The starting design was an 82-residue minibinder directed at tRNA pseudouridine synthase from Chloroflexota.

Target sequence: MTGQDRYRATIEYDGTDFLGFQIQARGRTVQGEIEKTLQQVTQSSVRLDGAGRTDTGVHATGQVIAFNVKWKHSLTDLQRALNANLPDDIVISDLKL

Starting binder sequence: MKIYFYDPKNPIVIEGGKVKPLKKPSKDADVEIFGGSPRSEEFMKELLEKIKEKENPTKEEVKEIAHELLRKFIKERKKENQ

Predicted starting complex, target first:
């Protein structure tokens, strides 16, 4: 509810091996990988607010996402940690409050 | 072959090596890309150059070019954040 900050970032991803952006009942999705990585890095359950749905195989060079999380280190530290733990087909950039 | 590039301010289609405004999107594109960042223009320019180098690439060749270029951009971005 509160005690968290709201972050905004840009993502780039190769959609080839994803079933799309939005989490579904099963399958590998971009949202799913990012939320999993956020939990790994921040130790809390985080839900993305993302730009619309993309279909299976759709790529992005500049899709905007947002999320709320409590993080007590720098923006640079969060971005670096996320990128180090994200799979090779997703990168996050321009992280800001 | 068709490539849809979804820039919120200027959506385009790339067809037959030509860039046109995307007026009526459908699900007939071979490659679809969501753009809208400063880096999206760089990606688009490199993609067009690689497509032109192939002269009449097949659908599979266009998909592979986009796939490989995206992997390159993602790797370089991650190195910039090291």

All structures and outcomes described here were computed, and none has been tested in the laboratory.

The binder's fourth strand lay along a target loop, with Glu32 and Phe34 making backbone hydrogen bonds to the target's His59, Thr61 and Gly62. Ser37, Ser40 and Phe43, in and just before the binder's first helix, gathered around Thr61. From the second helix, His67 and Leu70 met the target's Asp14, Ile74 lay against Tyr13, Asp14, Asp89 and Val91, and Arg77 formed a salt bridge with Glu12. The binder's Lys78 hydrogen-bonded to the target backbone at Leu86, Pro87 and Ile90. Each mutant was compared with the baseline, the best design at that point.

The N81D mutant was predicted to bind on par with the baseline. Asn81, at the end of the binder's second helix, had hydrogen-bonded to the target's Gln79. Aspartate, similar in shape, kept that bond and added one to Asn83, but with no evident benefit. The mutation was not kept.

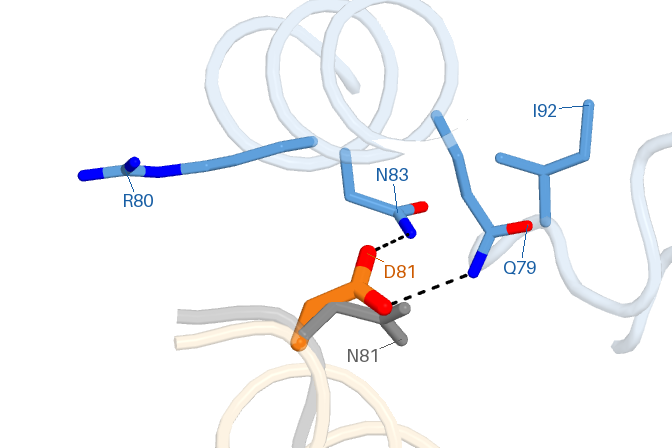
N81D beside the target's Gln79, Arg80 and Asn83, with the old side chain in gray, the new one in orange and target residues in blue. In every panel, a dashed line is a polar contact in that particular model; the description keeps to bonds found in a majority of the models.

F73I appeared inconsequential for predicted binding. Both phenylalanine and isoleucine at this second-helix position only grazed the target's Glu12, so there was probably little to gain or lose. Phe73 stayed.

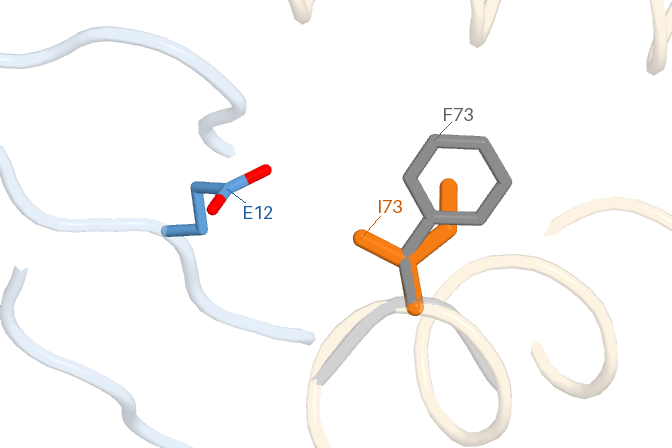
F73I with the target's Glu12.

F43R was thought to leave the binder just as able to bind. Arginine preserved the contact that Phe43 had made with the target's Thr61 and added a salt bridge to Glu12. However, the binder's Phe34 and Ser37 lost hydrogen bonds to Thr61, which may have offset this and other gains. The baseline was unchanged.

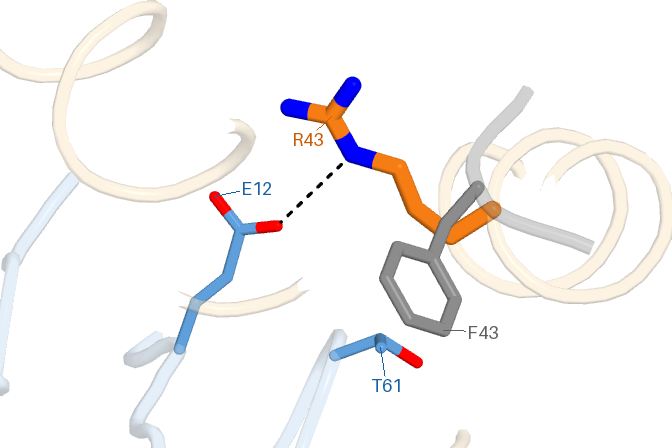
F43R with the target's Glu12 and Thr61.

The triple mutant L70Y/R77K/Q82E was expected to bind far more weakly than the baseline. Leu70 had rested against the target's Asp14 and His59. The larger tyrosine also reached Ala60 and Thr61, while the binder's Ile33 lost contact with His59, suggesting crowding beside the paired strand. Lys77 lacked the arginine's salt bridge to the target's Glu12, although the binder's Arg39 formed one instead, and terminal residue 82 remained peripheral. No single mutation could be blamed, and all were discarded.

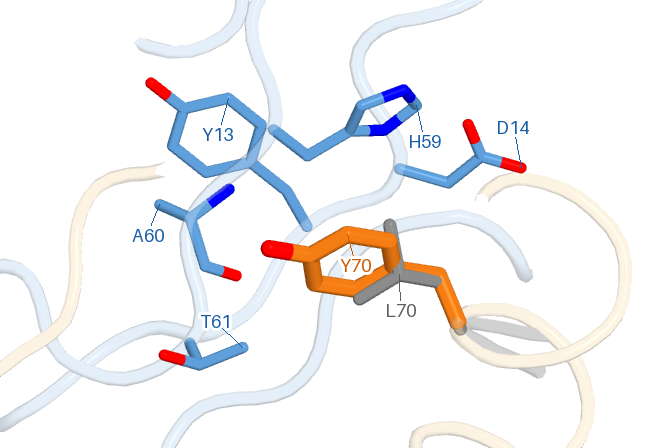
L70Y among the target's Asp14, His59, Ala60 and Thr61.

Together, E32Q, F34I and A66V appeared beneficial to predicted binding. In the binder's strand, Gln32 kept the glutamate's contacts while removing a negative charge near the target's Asp55. Ile34, with a branched side chain well suited to strands, preserved the backbone pairing and added contact with the target's Gln63. In the second helix, Val66 reached the target's His59, which alanine had not steadily touched. Any of these could have contributed, and the triple mutant became the baseline.

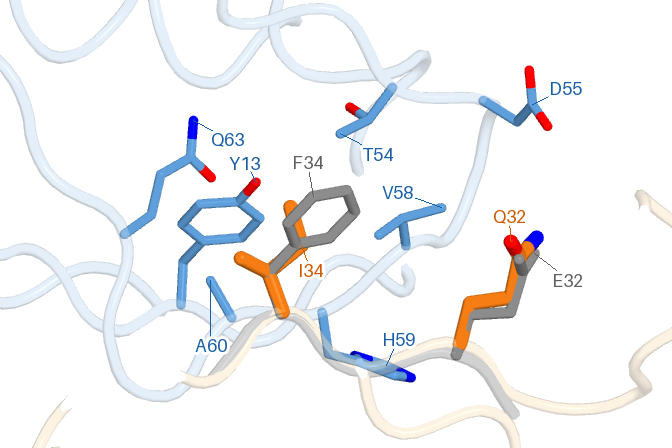
F34I and E32Q near the target's Asp55, Val58, His59, Ala60 and Gln63.

K27Y with N81K was thought to leave the binder less able to bind. Lys27, in a binder loop, had formed a salt bridge with the target's Asp55, whereas tyrosine merely brushed Arg53. Lys81 gave up the asparagine's hydrogen bond to the target's Asn83 and scarcely met Gln79 or Arg80, whose positive charge would not welcome a lysine. Either change might have mattered, and neither was kept.

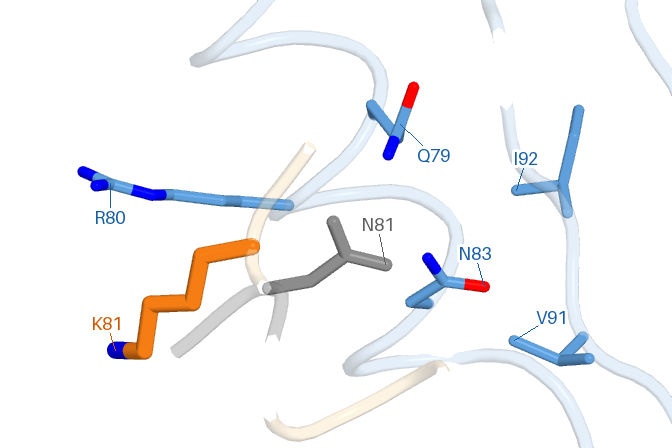
N81K with the target's Gln79, Arg80 and Asn83.

The I34A/R77F mutant was predicted to match the baseline in binding. Ala34 lost contact with the target's Val58 and Gln63 but retained all its backbone hydrogen bonds. Phe77 gave up the salt bridge to the target's Glu12 while still covering Val91 and Ser93. Neither the larger side chain at 34 nor the charge at 77 seemed essential, though opposing effects could have cancelled. The baseline stood.

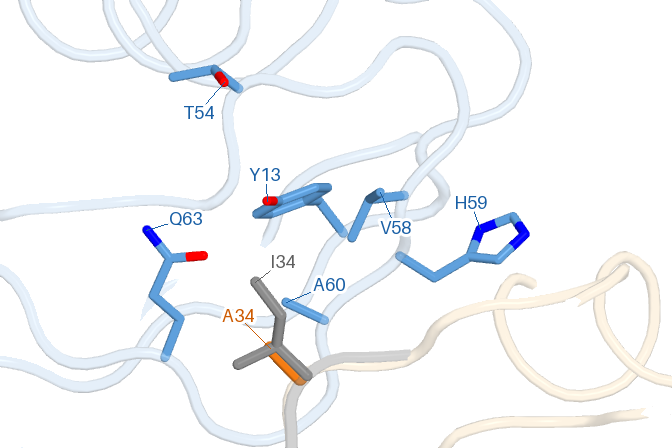
I34A near the target's Val58, Ala60 and Gln63.

N81L appeared to benefit binding in the prediction. Asparagine had touched the target's Gln79 and hydrogen-bonded to Asn83, whereas leucine settled against Ser93 on a target strand. Elsewhere, the binder's Gln32 and His67 gained hydrogen bonds to Asp55 and Thr16, respectively. Since aspartate had brought no gain, nonpolar contact, perhaps with a slight reseating of the binder, seemed more useful here than extra polar bonds. Leu81 entered the baseline.

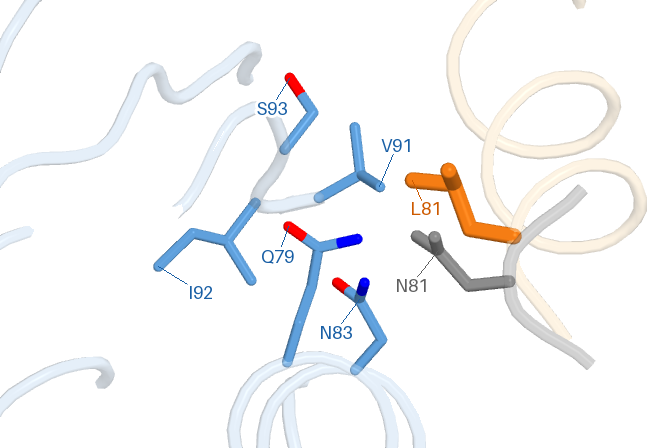
N81L with the target's Gln79, Asn83 and Ser93.

Q32Y with I34F was thought to leave the binder equally able to bind. Tyr32 lost the glutamine's hydrogen bonds to the target's Arg53 and Asp55 but added a backbone bond to Gly57. Phe34 kept the isoleucine's contacts except that with Arg53. The strand stayed paired, which may explain its tolerance of two aromatic rings. Neither mutation was adopted.

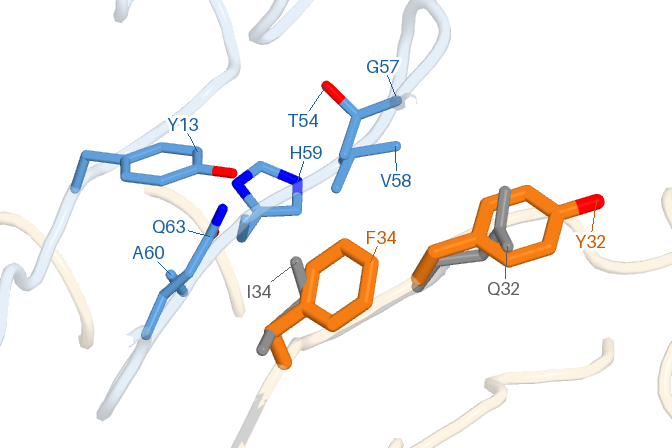
I34F and Q32Y along the target's Gly57, Val58, His59, Ala60 and Gln63.

The L70A mutant was expected to bind about as well as the baseline. Alanine lost the leucine's contact with the target's His59 but still touched Asp14, as did the binder's nearby His67. The bulk of leucine therefore seemed dispensable, possibly because the binder's Val66 also covered His59. Leu70 was retained.

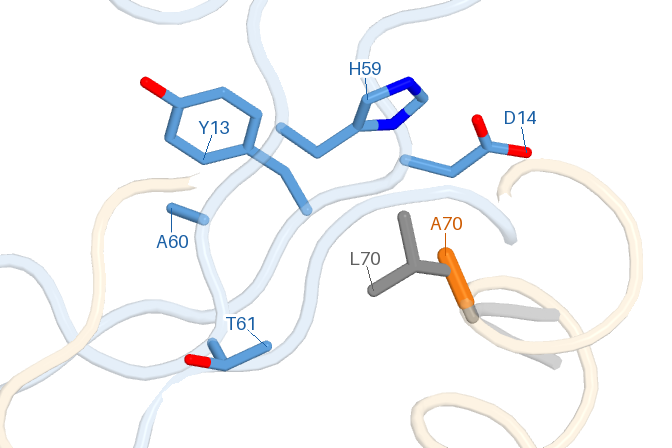
L70A with the target's Asp14 and His59.

F43T appeared detrimental to predicted binding. Threonine still touched the target's Thr61, but elsewhere the binder's Tyr6 lost contact with Arg53 and its Ile74 with Glu12. Because arginine had been tolerated here, the position probably needed a long or bulky side chain more than an aromatic one. Threonine's branching also suits helices poorly. The mutation was dropped.

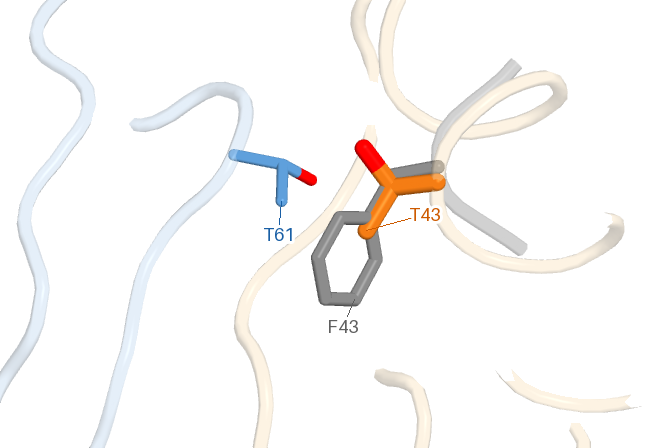
F43T with the target's Thr61.

R39L with I74R was thought to leave the binder far less able to bind. Leu39, in the first helix, could not maintain the arginine's salt bridge with the target's Glu12. Arg74 hydrogen-bonded to the backbone of the target's Asp88 and touched Ile90, but abandoned the isoleucine's contacts with Glu12, Tyr13 and Asp14. The binder's Ile34 also lost its backbone bond to Gly62, suggesting that the disturbance had spread to the strand. The two effects could not be separated, and both mutations were discarded.

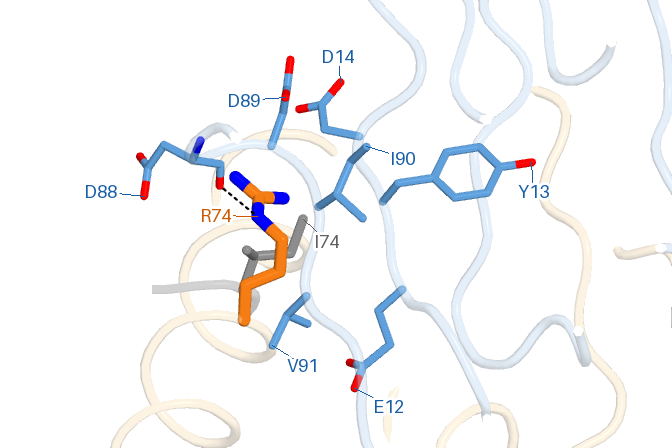
I74R among the target's Glu12, Tyr13, Asp14, Asp88, Asp89 and Val91.

The V31Y/G35N mutant was predicted to bind much more weakly than the baseline. In the binder's strand, Tyr31 made fuller contact with the target's His59 than valine had. In the following loop, Asn35, like glycine, only skimmed the target's Thr61 and Gly62. The contacts did not explain so large a loss, though the loop may have required glycine's backbone freedom, or tyrosine may have strained the fold. The baseline was retained.

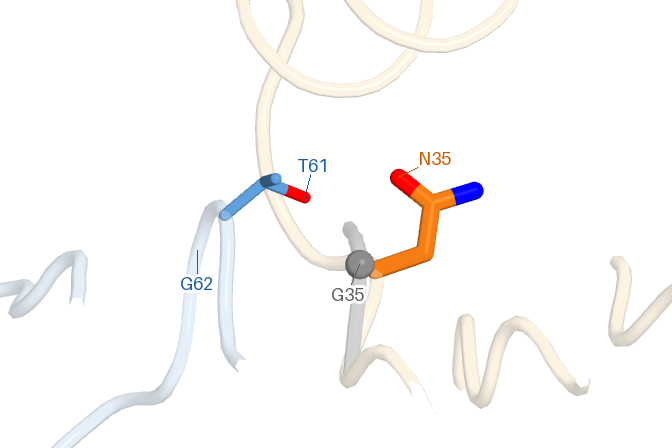
G35N with the target's Thr61 and Gly62.

K27Y combined with I34V appeared to make little difference to predicted binding. In this baseline Lys27 was only in glancing contact with the target's Asp55, so tyrosine had no steady salt bridge to break. Val34 lost contact with the target's Arg53 and Val58 but kept the backbone pairing, like every other residue tried there. Neither mutation was carried forward.

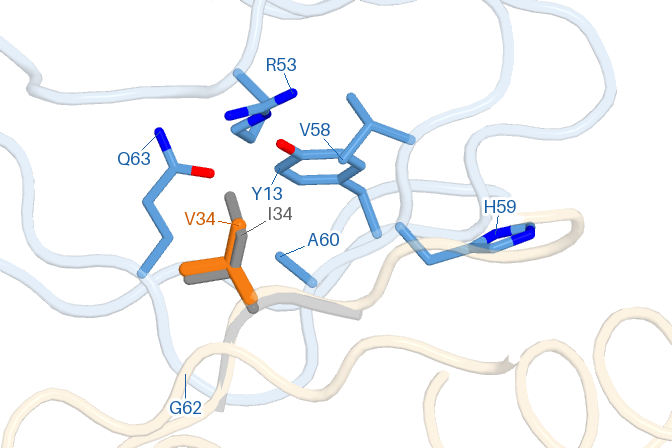
I34V near the target's Arg53, Val58, Ala60 and Gln63.

I74F was thought to leave the binder much less able to bind. Phenylalanine touched every target residue that isoleucine had, plus Ile90, but the binder's His67 lost its hydrogen bond to Thr16 and its Arg39 lost close packing against Glu12. The ring may have been too large for this site, displacing the helix despite making more contacts. Arginine, present in the earlier double mutant, was also larger than isoleucine. Ile74 stayed.

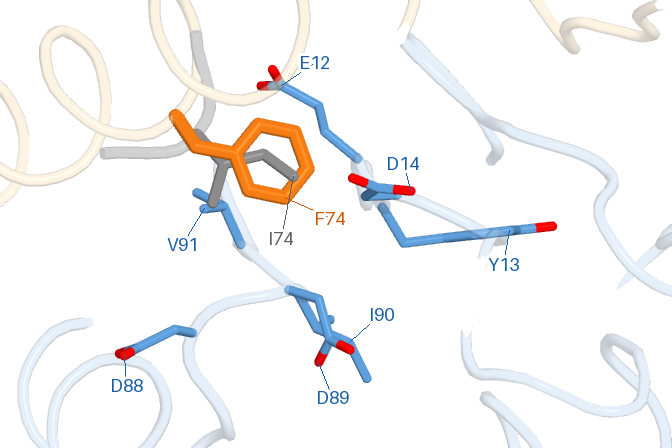
I74F among the target's Tyr13, Asp14, Asp89, Ile90 and Val91.

The V62A/R77Y mutant was expected to bind more strongly than the baseline. Residue 62, in the binder's second helix, made no lasting target contact as valine or alanine. Tyr77 exchanged the arginine's salt bridge for a broad contact across the target's Glu12, Val91 and Ser93, while the binder's Leu81 lost contact with Ser93. A flat ring with a polar tip plausibly suited this partly polar surface, and the binder's Arg39 still paired with Glu12. Alanine might also have helped by favoring the helix. Both mutations entered the baseline.

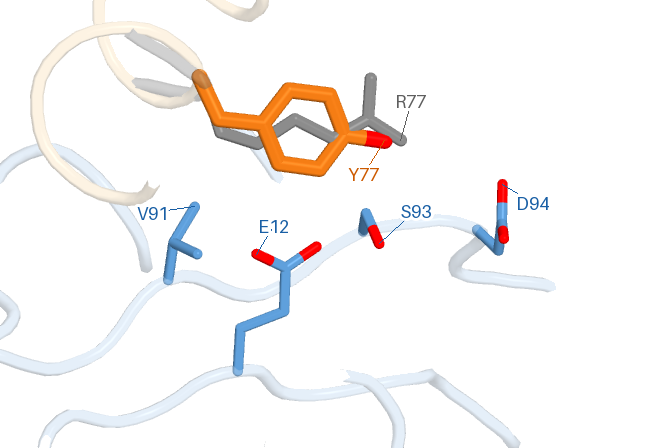
R77Y with the target's Glu12, Val91 and Ser93.

M44R appeared to have no real bearing on predicted binding. Neither methionine nor arginine at this first-helix position made steady contact with the target, so the new charge had no evident partner there. Met44 was kept.

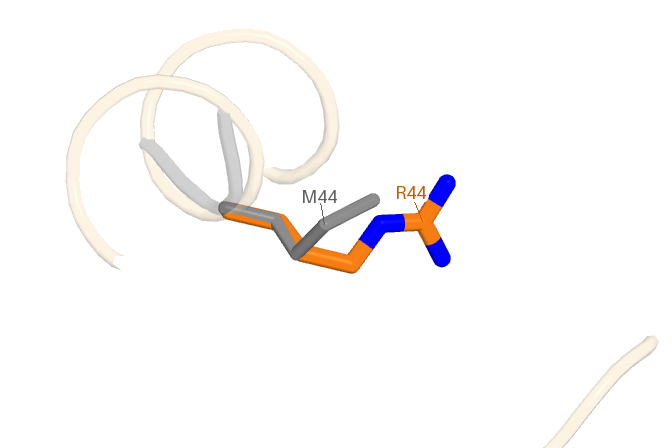
M44R, with no target residue close enough to be drawn.

G16D was thought to leave the binder no more or less able to bind. This loop position lay away from the interface as either glycine or aspartate, which probably explained its tolerance. The baseline was unchanged.

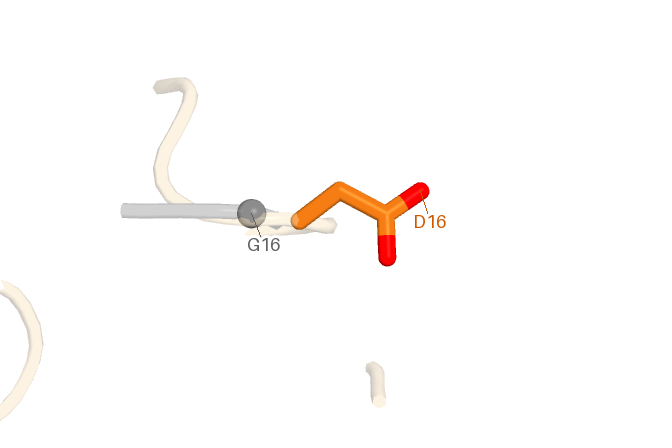
G16D, with no target residue near enough to show.

The best design overall carried E32Q, F34I, V62A, A66V, R77Y and N81L. It was predicted to bind far better than the starting design, and its interface was modelled with confidence.

Final binder sequence: MKIYFYDPKNPIVIEGGKVKPLKKPSKDADVQIIGGSPRSEEFMKELLEKIKEKENPTKEEAKEIVHELLRKFIKEYKKELQ

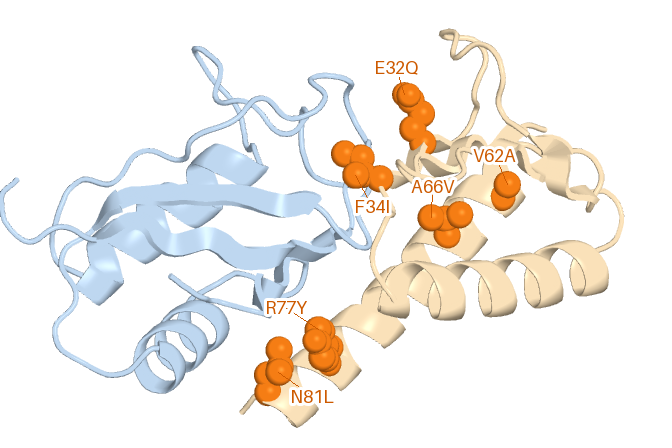
The final complex, with the target in pale blue, the binder in pale orange and side chains that differ from the start as orange spheres.

Against this target, the predictions favored a binder strand at positions 32 to 34 paired with the backbone of the target's His59, Thr61 and Gly62. Its side chains at 32 and 34 could vary, though the best design used glutamine, bonded to the target's Arg53 and Asp55, and isoleucine. The binder's first helix did best with a large residue at 43 against Thr61, and its Arg39 supplied a salt bridge to Glu12.

Along the binder's second helix, the predictions favored a compact aliphatic residue, isoleucine, at 74 and leucine at 81. The preferred arrangement also included Val66 against the target's His59, His67 bonded to Asp14 and Thr16, Tyr77 across Glu12, Val91 and Ser93, and Lys78 bonded to the backbone around Leu86 to Ile90. The changes to avoid were phenylalanine at 74 and threonine at 43. Tyrosine at 31 or 70, asparagine at 35, leucine at 39, arginine at 74 and lysine at 77 or 81 were also suspect, although each had been tried only in combination. Extra contacts or salt bridges did not by themselves improve predicted binding, and seemed worthwhile only when the strand pairing and the seating of the helix were preserved.